# Side-chain replacements in a minibinder for immunity protein 50

The target was immunity protein 50 of a polymorphic toxin system from Actinomycetes, possibly a single domain of it. Its site combined acidic strand and loop residues with an aromatic patch. The binder had 91 residues.

Target sequence: MTELEKATWTAADFEVMGWHDCRVHAVSIGVREDGFPWQRVLLDLDYIVRWVDPAFARRHFTFWIAPATLVFDEAWDVSGGLEPMNDLLEIADLHRLDPPDDRPDPLWHIEGHNFDLRLRAPGFTQYVRTPPVHSKSQYLTHPERGGLSFTERSYD

Starting binder sequence: MKLEPRHGRYRVTITFIDEDGEPVHFEFELDSLAKEVEVVSGDKVLVLRATPEDLSSAARVKKFIRKTVKEQFGVKAGLSISVDYLAVEER

In silico complex, binder last:
């Protein structure tokens, strides 16, 4: 069983976090209710906490995975695109690029194998919604994860 | 929790419909340290010339293969790429 030291992670934790191979089940890009020009960008993803090496005669890795909500609460300059394809969204890397001198926030680049999402924001919060589970798959099914959710609540 | 890089082998499956409407299928194992690999399926040959970054994760491999297949073949429709992590033999 893999336990996390905490279930709510922020941009301060960026250097110890990694998103490669995480499936994205849904993306929300919304306006703020207060009329301010900043947007909220949320991703519902399967966060891979740990990769487990095969033992004995097994040839495949197994994974510790949890559903998570990744939130960029004060986002702006949101852009991106999707490839026309048969595959679901999957992250290759999440990059933080320092702002130019005349811009206040870093650029966050969510690079997928089949999509691209770029935005500026002061940071993010990631809520790990359930304790991680051990799976033979890199992805959780809807029953395993409880469907789609953008709930901003961690399990702890 | 930052993941350490994990290098090993991949099981790769590629399917698409070519410009003549014929189904094309490649299925092979790919070592994450490979530089150049030729894969044959029928009369088609796929040549992979990869950097270490191209092969650093399953998602990166998918991105690299999508680009390479589009460059080397006439893809009419249905391009799908599956990449599974496999264990390396003992090192």
């Amino acid at each position: 069983m893999t336990e996390l030291e905490k279930a709510t992670w922020t941009a301060a934790d960026f250097e110890v976090m990694g998103w490669h191979d995480c499936r994205v089940h849904a993306v929300s890009i919304g306006v703020r209710e207060d009329g301010f020009p900043w947007q909220r960008v949320l991703l519902d993803l399967d966060y891979i906490v740990r990769w487990v090496d095969p033992a004995f005669a097994r040839r495949h890795f197994t994974f510790w995975i949890a559903p998570a909500t990744l939130v960029f609460d004060e986002a702006w300059d949101v852009s991106g695109g999707l490839e026309p394809m048969n595959d679901l969204l999957e992250i290759a890397d999440l990059h933080r690029l320092d702002p130019p001198d005349d811009r206040p926030d870093p650029l966050w680049h969510i690079e997928g194998h089949n999509f691209d999402l770029r935005l500026r924001a002061p940071g993010f919060t990631q809520y790990v919604r359930t304790p991680p589970v051990h799976s033979k798959s890199q992805y959780l099914t809807h029953p395993e994860r409880g469907g789609l959710s953008f709930t901003e609540r961690s399990y702890d | 929790m930052k993941l350490e890089p994990r290098h090993g082998r991949y099981r790769v499956t590629i399917t698409f419909i070519d410009e003549d409407g014929e189904p094309v299928h490649f299925e092979f194992e790919l070592d994450s340290l490979a530089k150049e690999v030729e894969v044959v399926s029928g009369d088609k040959v796929l040549v992979l010339r990869a950097t270490p970054e191209d092969l650093s994760s399953a998602a990166r491999v998918k991105k690299f293969i999508r680009k390479t297949v589009k460059e080397q073949f006439g893809v009419k429709a249905g391009l799908s790429i599956s990449v599974d992590y496999l264990a390396v033999e003992e090192r």

Nothing was made or assayed; all structures and binding outcomes were computed. Each variant was built from and compared with the template, the best design up to that point.

## K70→A

With K70→A, the binder's engagement with the target was predicted to be preserved. K70, in helix 2, had formed a salt bridge with target E83, whereas alanine made no steady contact. That ion pair appeared dispensable, and the template was unchanged.

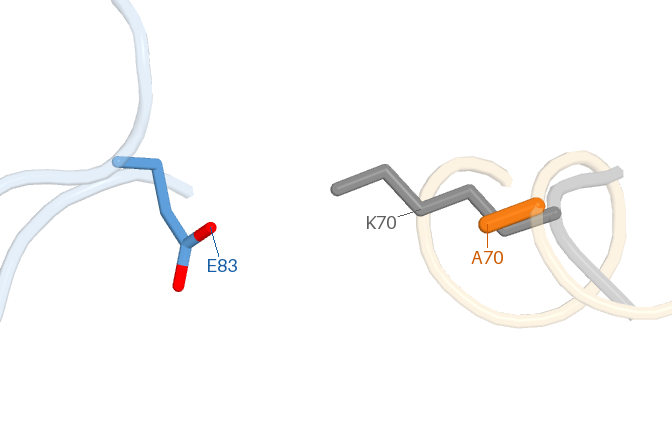
K70→A near target E83, with the old side chain gray, the new one orange and target residues blue. Each close-up shows one of several predicted models, with close polar atoms joined by dashes; the description keeps to bonds found in a majority of the models.

## Y85→R

Here Y85→R kept predicted binding steady. This strand 5 tyrosine had hydrogen-bonded to target D21 and packed against D21, W51, F61 and Q138. Arginine retained only the W51 and F61 contacts, which its long side chain may have served adequately. The replacement was not adopted.

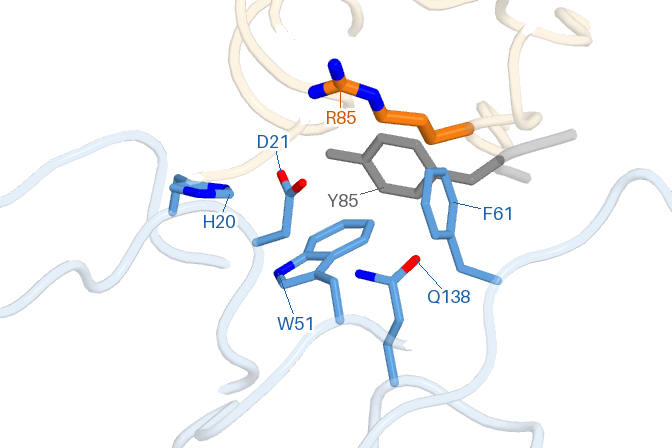
Y85→R with target D21, W51, F61 and Q138.

## R60→D

The modelled effect of R60→D on binding was strongly detrimental. R60, in helix 2, had paired with target D93 and E111; with aspartate, the binder could not be placed reliably. A negative charge facing these carboxylates was probably repelled, and arginine was retained.

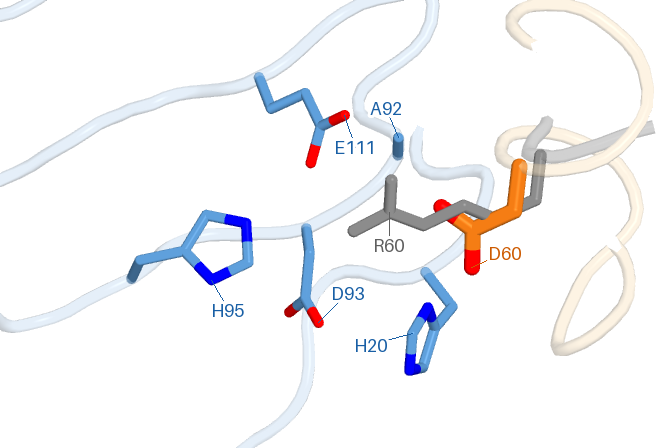
R60→D with target D93 and E111.

## R66→P

For R66→P, the prediction was much worse binding. R66 had formed a salt bridge with target D87 and a hydrogen bond with H113, and the variant had no dependable binding arrangement. Proline removed those side-chain interactions and probably also distorted helix 2, so the causes could not be separated. The template stood.

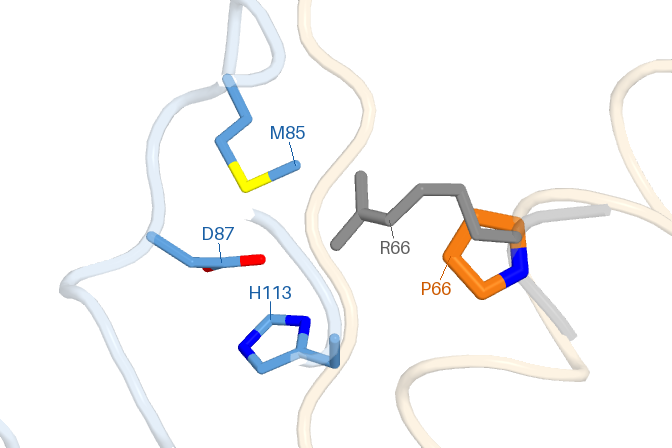
R66→P, overlaid on the earlier design's pose, with target D87 and H113.

## A59→S

Relative to the template, A59→S raised the predicted affinity. Alanine, in helix 2, had packed against target D21 and A92 and hydrogen-bonded to D21 through its backbone. Serine kept these contacts and added hydrogen bonds to D21, E90 and the I91 backbone. A small hydroxyl apparently suited this polar recess, and the variant became the template.

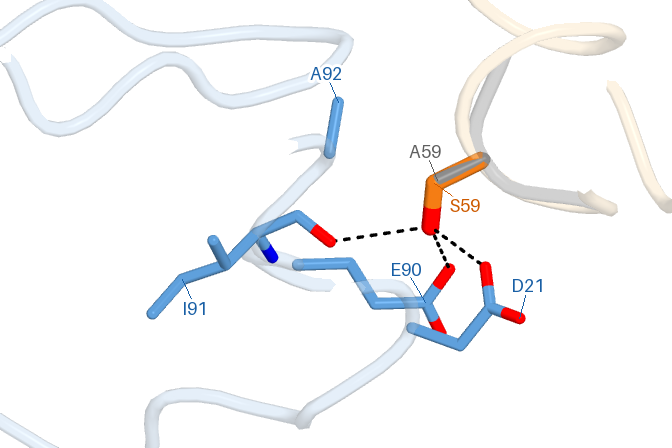
A59→S with target D21, E90, I91 and A92.

## S57→Y

With S57→Y, engagement was expected to be enhanced. Serine, in the loop before helix 2, had packed against target H20, while tyrosine also reached W51. The broader aromatic contact seemed to outweigh the loss of binder S59's hydrogen bonds to target E90 and I91 and binder E29's salt bridge to target R59. Y57 was carried forward.

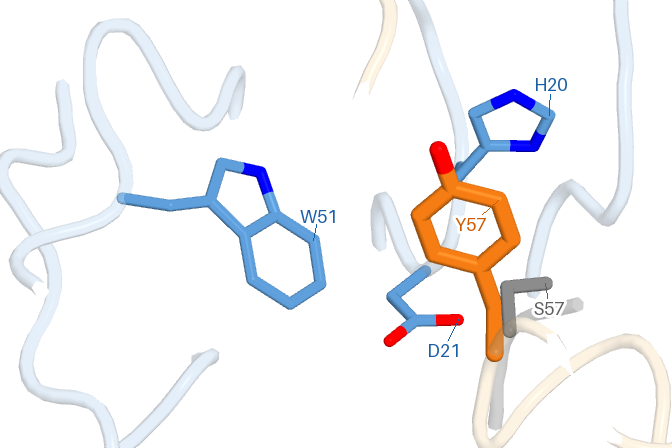
S57→Y with target H20, D21 and W51.

## K2→R

Here K2→R left computed binding about level. In this template, the N-terminal lysine had no steady target contact, and arginine only grazed target H20. Exchanging basic side chains evidently added little, and lysine was kept.

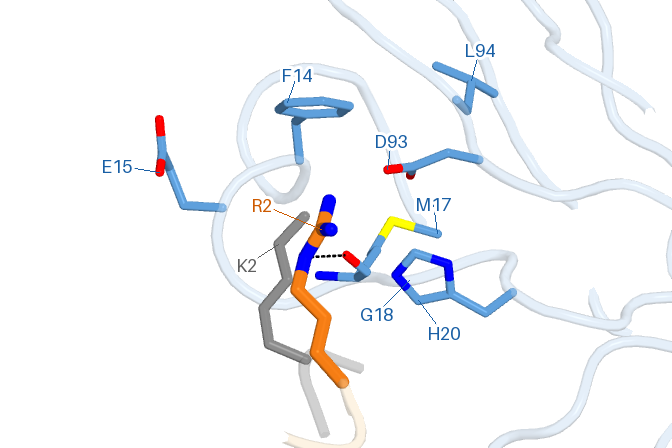
K2→R with target E15, M17 and H20.

## S59→F

The effect of S59→F on predicted binding was severely detrimental. Serine had hydrogen-bonded to target D21 and nestled against D21, E90 and A92; phenylalanine yielded no credible complex. A recess that accepted alanine and serine was probably too small for the ring. S59 remained.

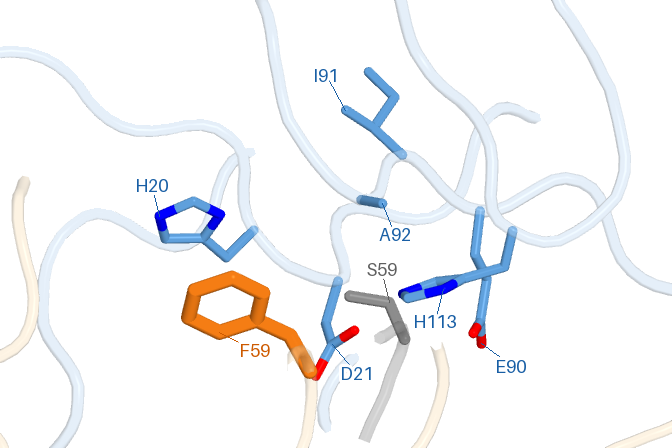
S59→F with target D21, E90 and A92.

## K2→L

For K2→L, the forecast was essentially no change in binding. Neither lysine nor leucine contacted the target steadily. Together with the arginine variant, this suggested that the side chain mattered little in this template, which was left as it was.

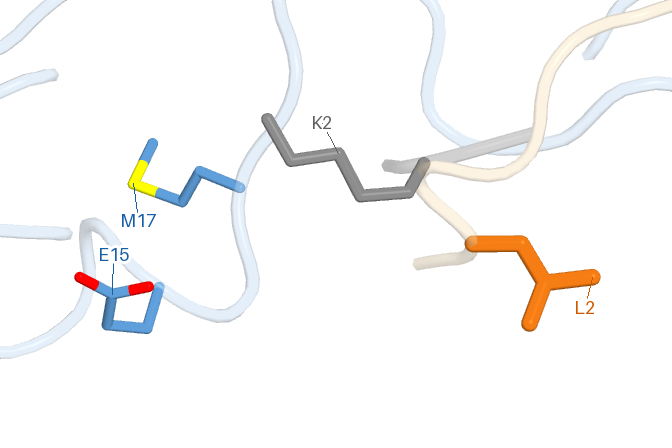
K2→L near target E15 and M17.

## G8→V

Against the template, G8→V raised the modelled affinity greatly. Glycine, in strand 1, had made no steady contact, whereas valine packed against target F61. The binder's N-terminus also gained hydrogen bonds, from M1 to the target I48 backbone and from K2 to the E15 and V16 backbones. Valine probably supplied missing hydrophobic contact and may have stiffened the strand. This variant became the template.

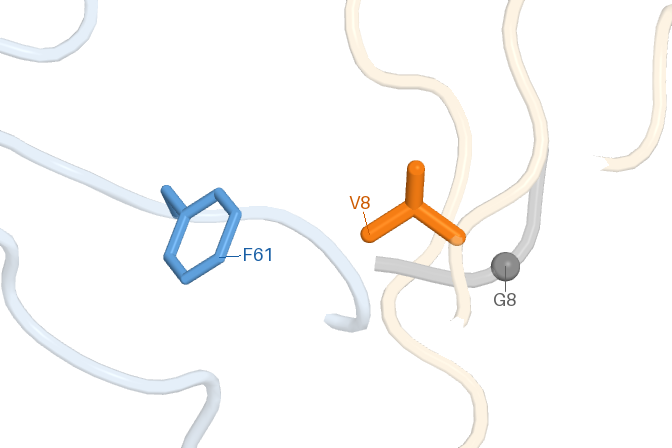
G8→V with target F61.

## A58→D

With A58→D, engagement was predicted to be badly impaired. Alanine, at the start of helix 2, had only brushed target D21 and Q138, yet the aspartate variant could not be positioned with confidence. Crowding and charge repulsion beside D21 were plausible causes. The replacement was discarded.

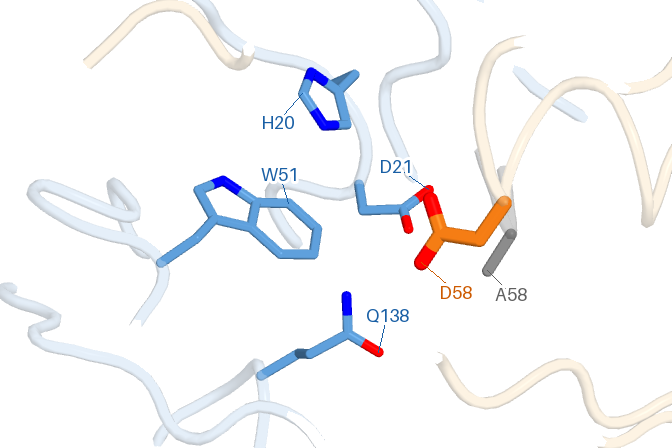
A58→D with target D21 and Q138.

## E89→Y

Here E89→Y held predicted binding roughly constant. The C-terminal loop glutamate had formed a salt bridge with target R59, and tyrosine made no steady contact. Binder R9 no longer lay close to that like-charged arginine, which may have offset the loss. E89 was retained.

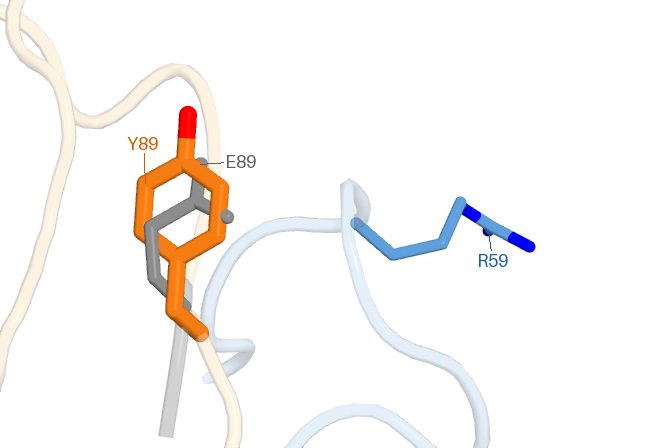
E89→Y near target R59.

## Y57→S

The computed effect of Y57→S on binding was detrimental. Tyrosine had packed against and hydrogen-bonded to target H20, while serine made only glancing contact with H20 and D21. Binder S59 regained its hydrogen bonds to target E90 and I91, evidently without compensating. This reversal supported the value of the ring, and Y57 stayed.

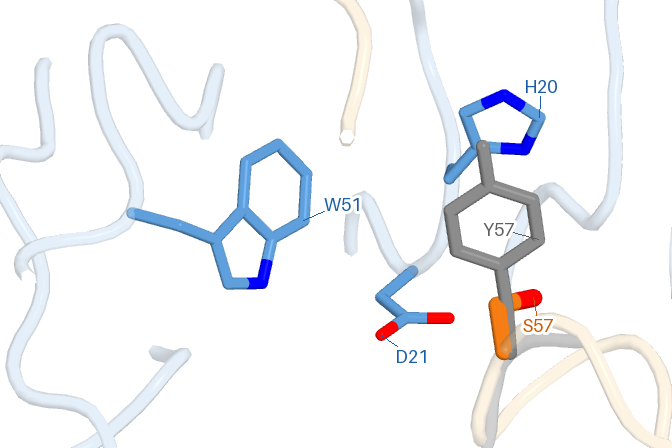
Y57→S with target H20, D21 and W51.

## V88→P

For V88→P, the model indicated much worse binding. Valine, in strand 5, had packed against target P54 and F61 and shared a backbone hydrogen bond with target R59. Proline made no steady contact, and binder L3 and R6 also lost F61. Lacking an amide hydrogen, proline probably disrupted the backbone pairing, although binder A87 took up the contacts with P54 and R59. Valine was kept.

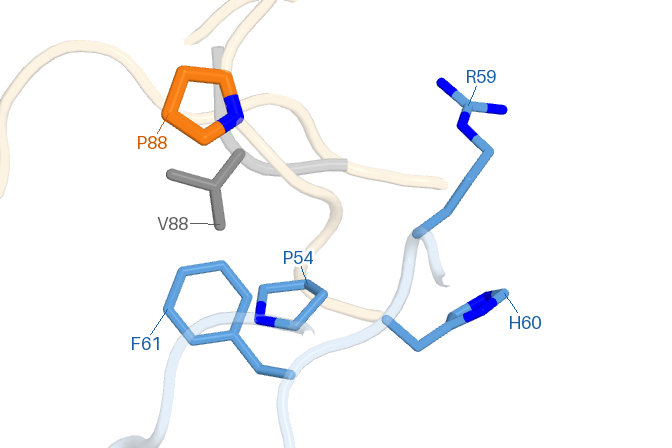
V88→P with target P54, R59 and F61.

## A58→I

Compared with the template, A58→I lowered the expected affinity. Where alanine had lightly touched target D21 and Q138, isoleucine made a backbone hydrogen bond to D21. However, neighboring binder S59 lost its hydrogen bond to the D21 backbone and its packing against E90, while gaining a bond to I91. As aspartate had also fared poorly, space here was probably limited. A58 remained.

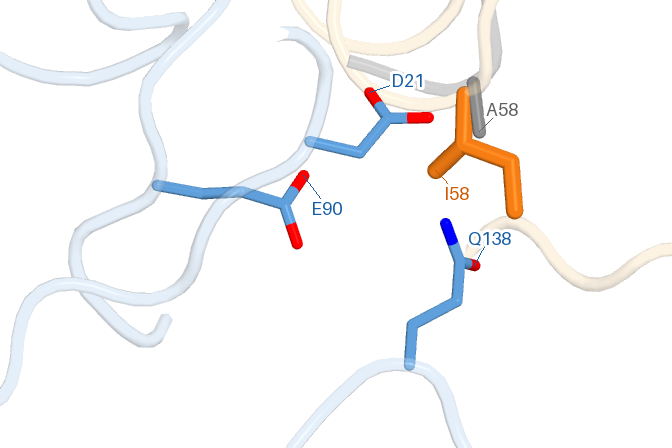
A58→I with target D21, E90 and Q138.

## Resulting design

The best design combined A59→S, S57→Y and G8→V. It was predicted to bind far better than the starting design, through a confidently modelled interface.

Final binder sequence: MKLEPRHVRYRVTITFIDEDGEPVHFEFELDSLAKEVEVVSGDKVLVLRATPEDLSYASRVKKFIRKTVKEQFGVKAGLSISVDYLAVEER

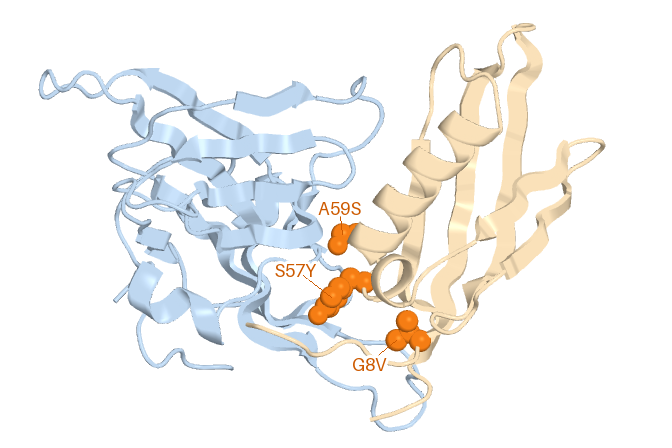
The final complex, with the target pale blue, the binder pale orange and side chains that differ from the start as orange spheres.

## What the target favored

The predictions favored hydrophobic contact with target F61, supplied by valines at binder positions 8 and 88, and a tyrosine at 57 against target H20. Beside target D21, they favored small residues: alanine at 58 and a hydrogen-bonding serine at 59. Helix 2 met the acidic surface with basic side chains, including R60 at target E111 and R66 at D87. Binder K62 and K63 paired with target E90 and E111 but were never varied.

Binder positions 2, 70, 85 and 89 tolerated the replacements tried. The predictions argued against acidic residues at 58 or 60, bulk at 58 or 59, and proline at 66 or 88.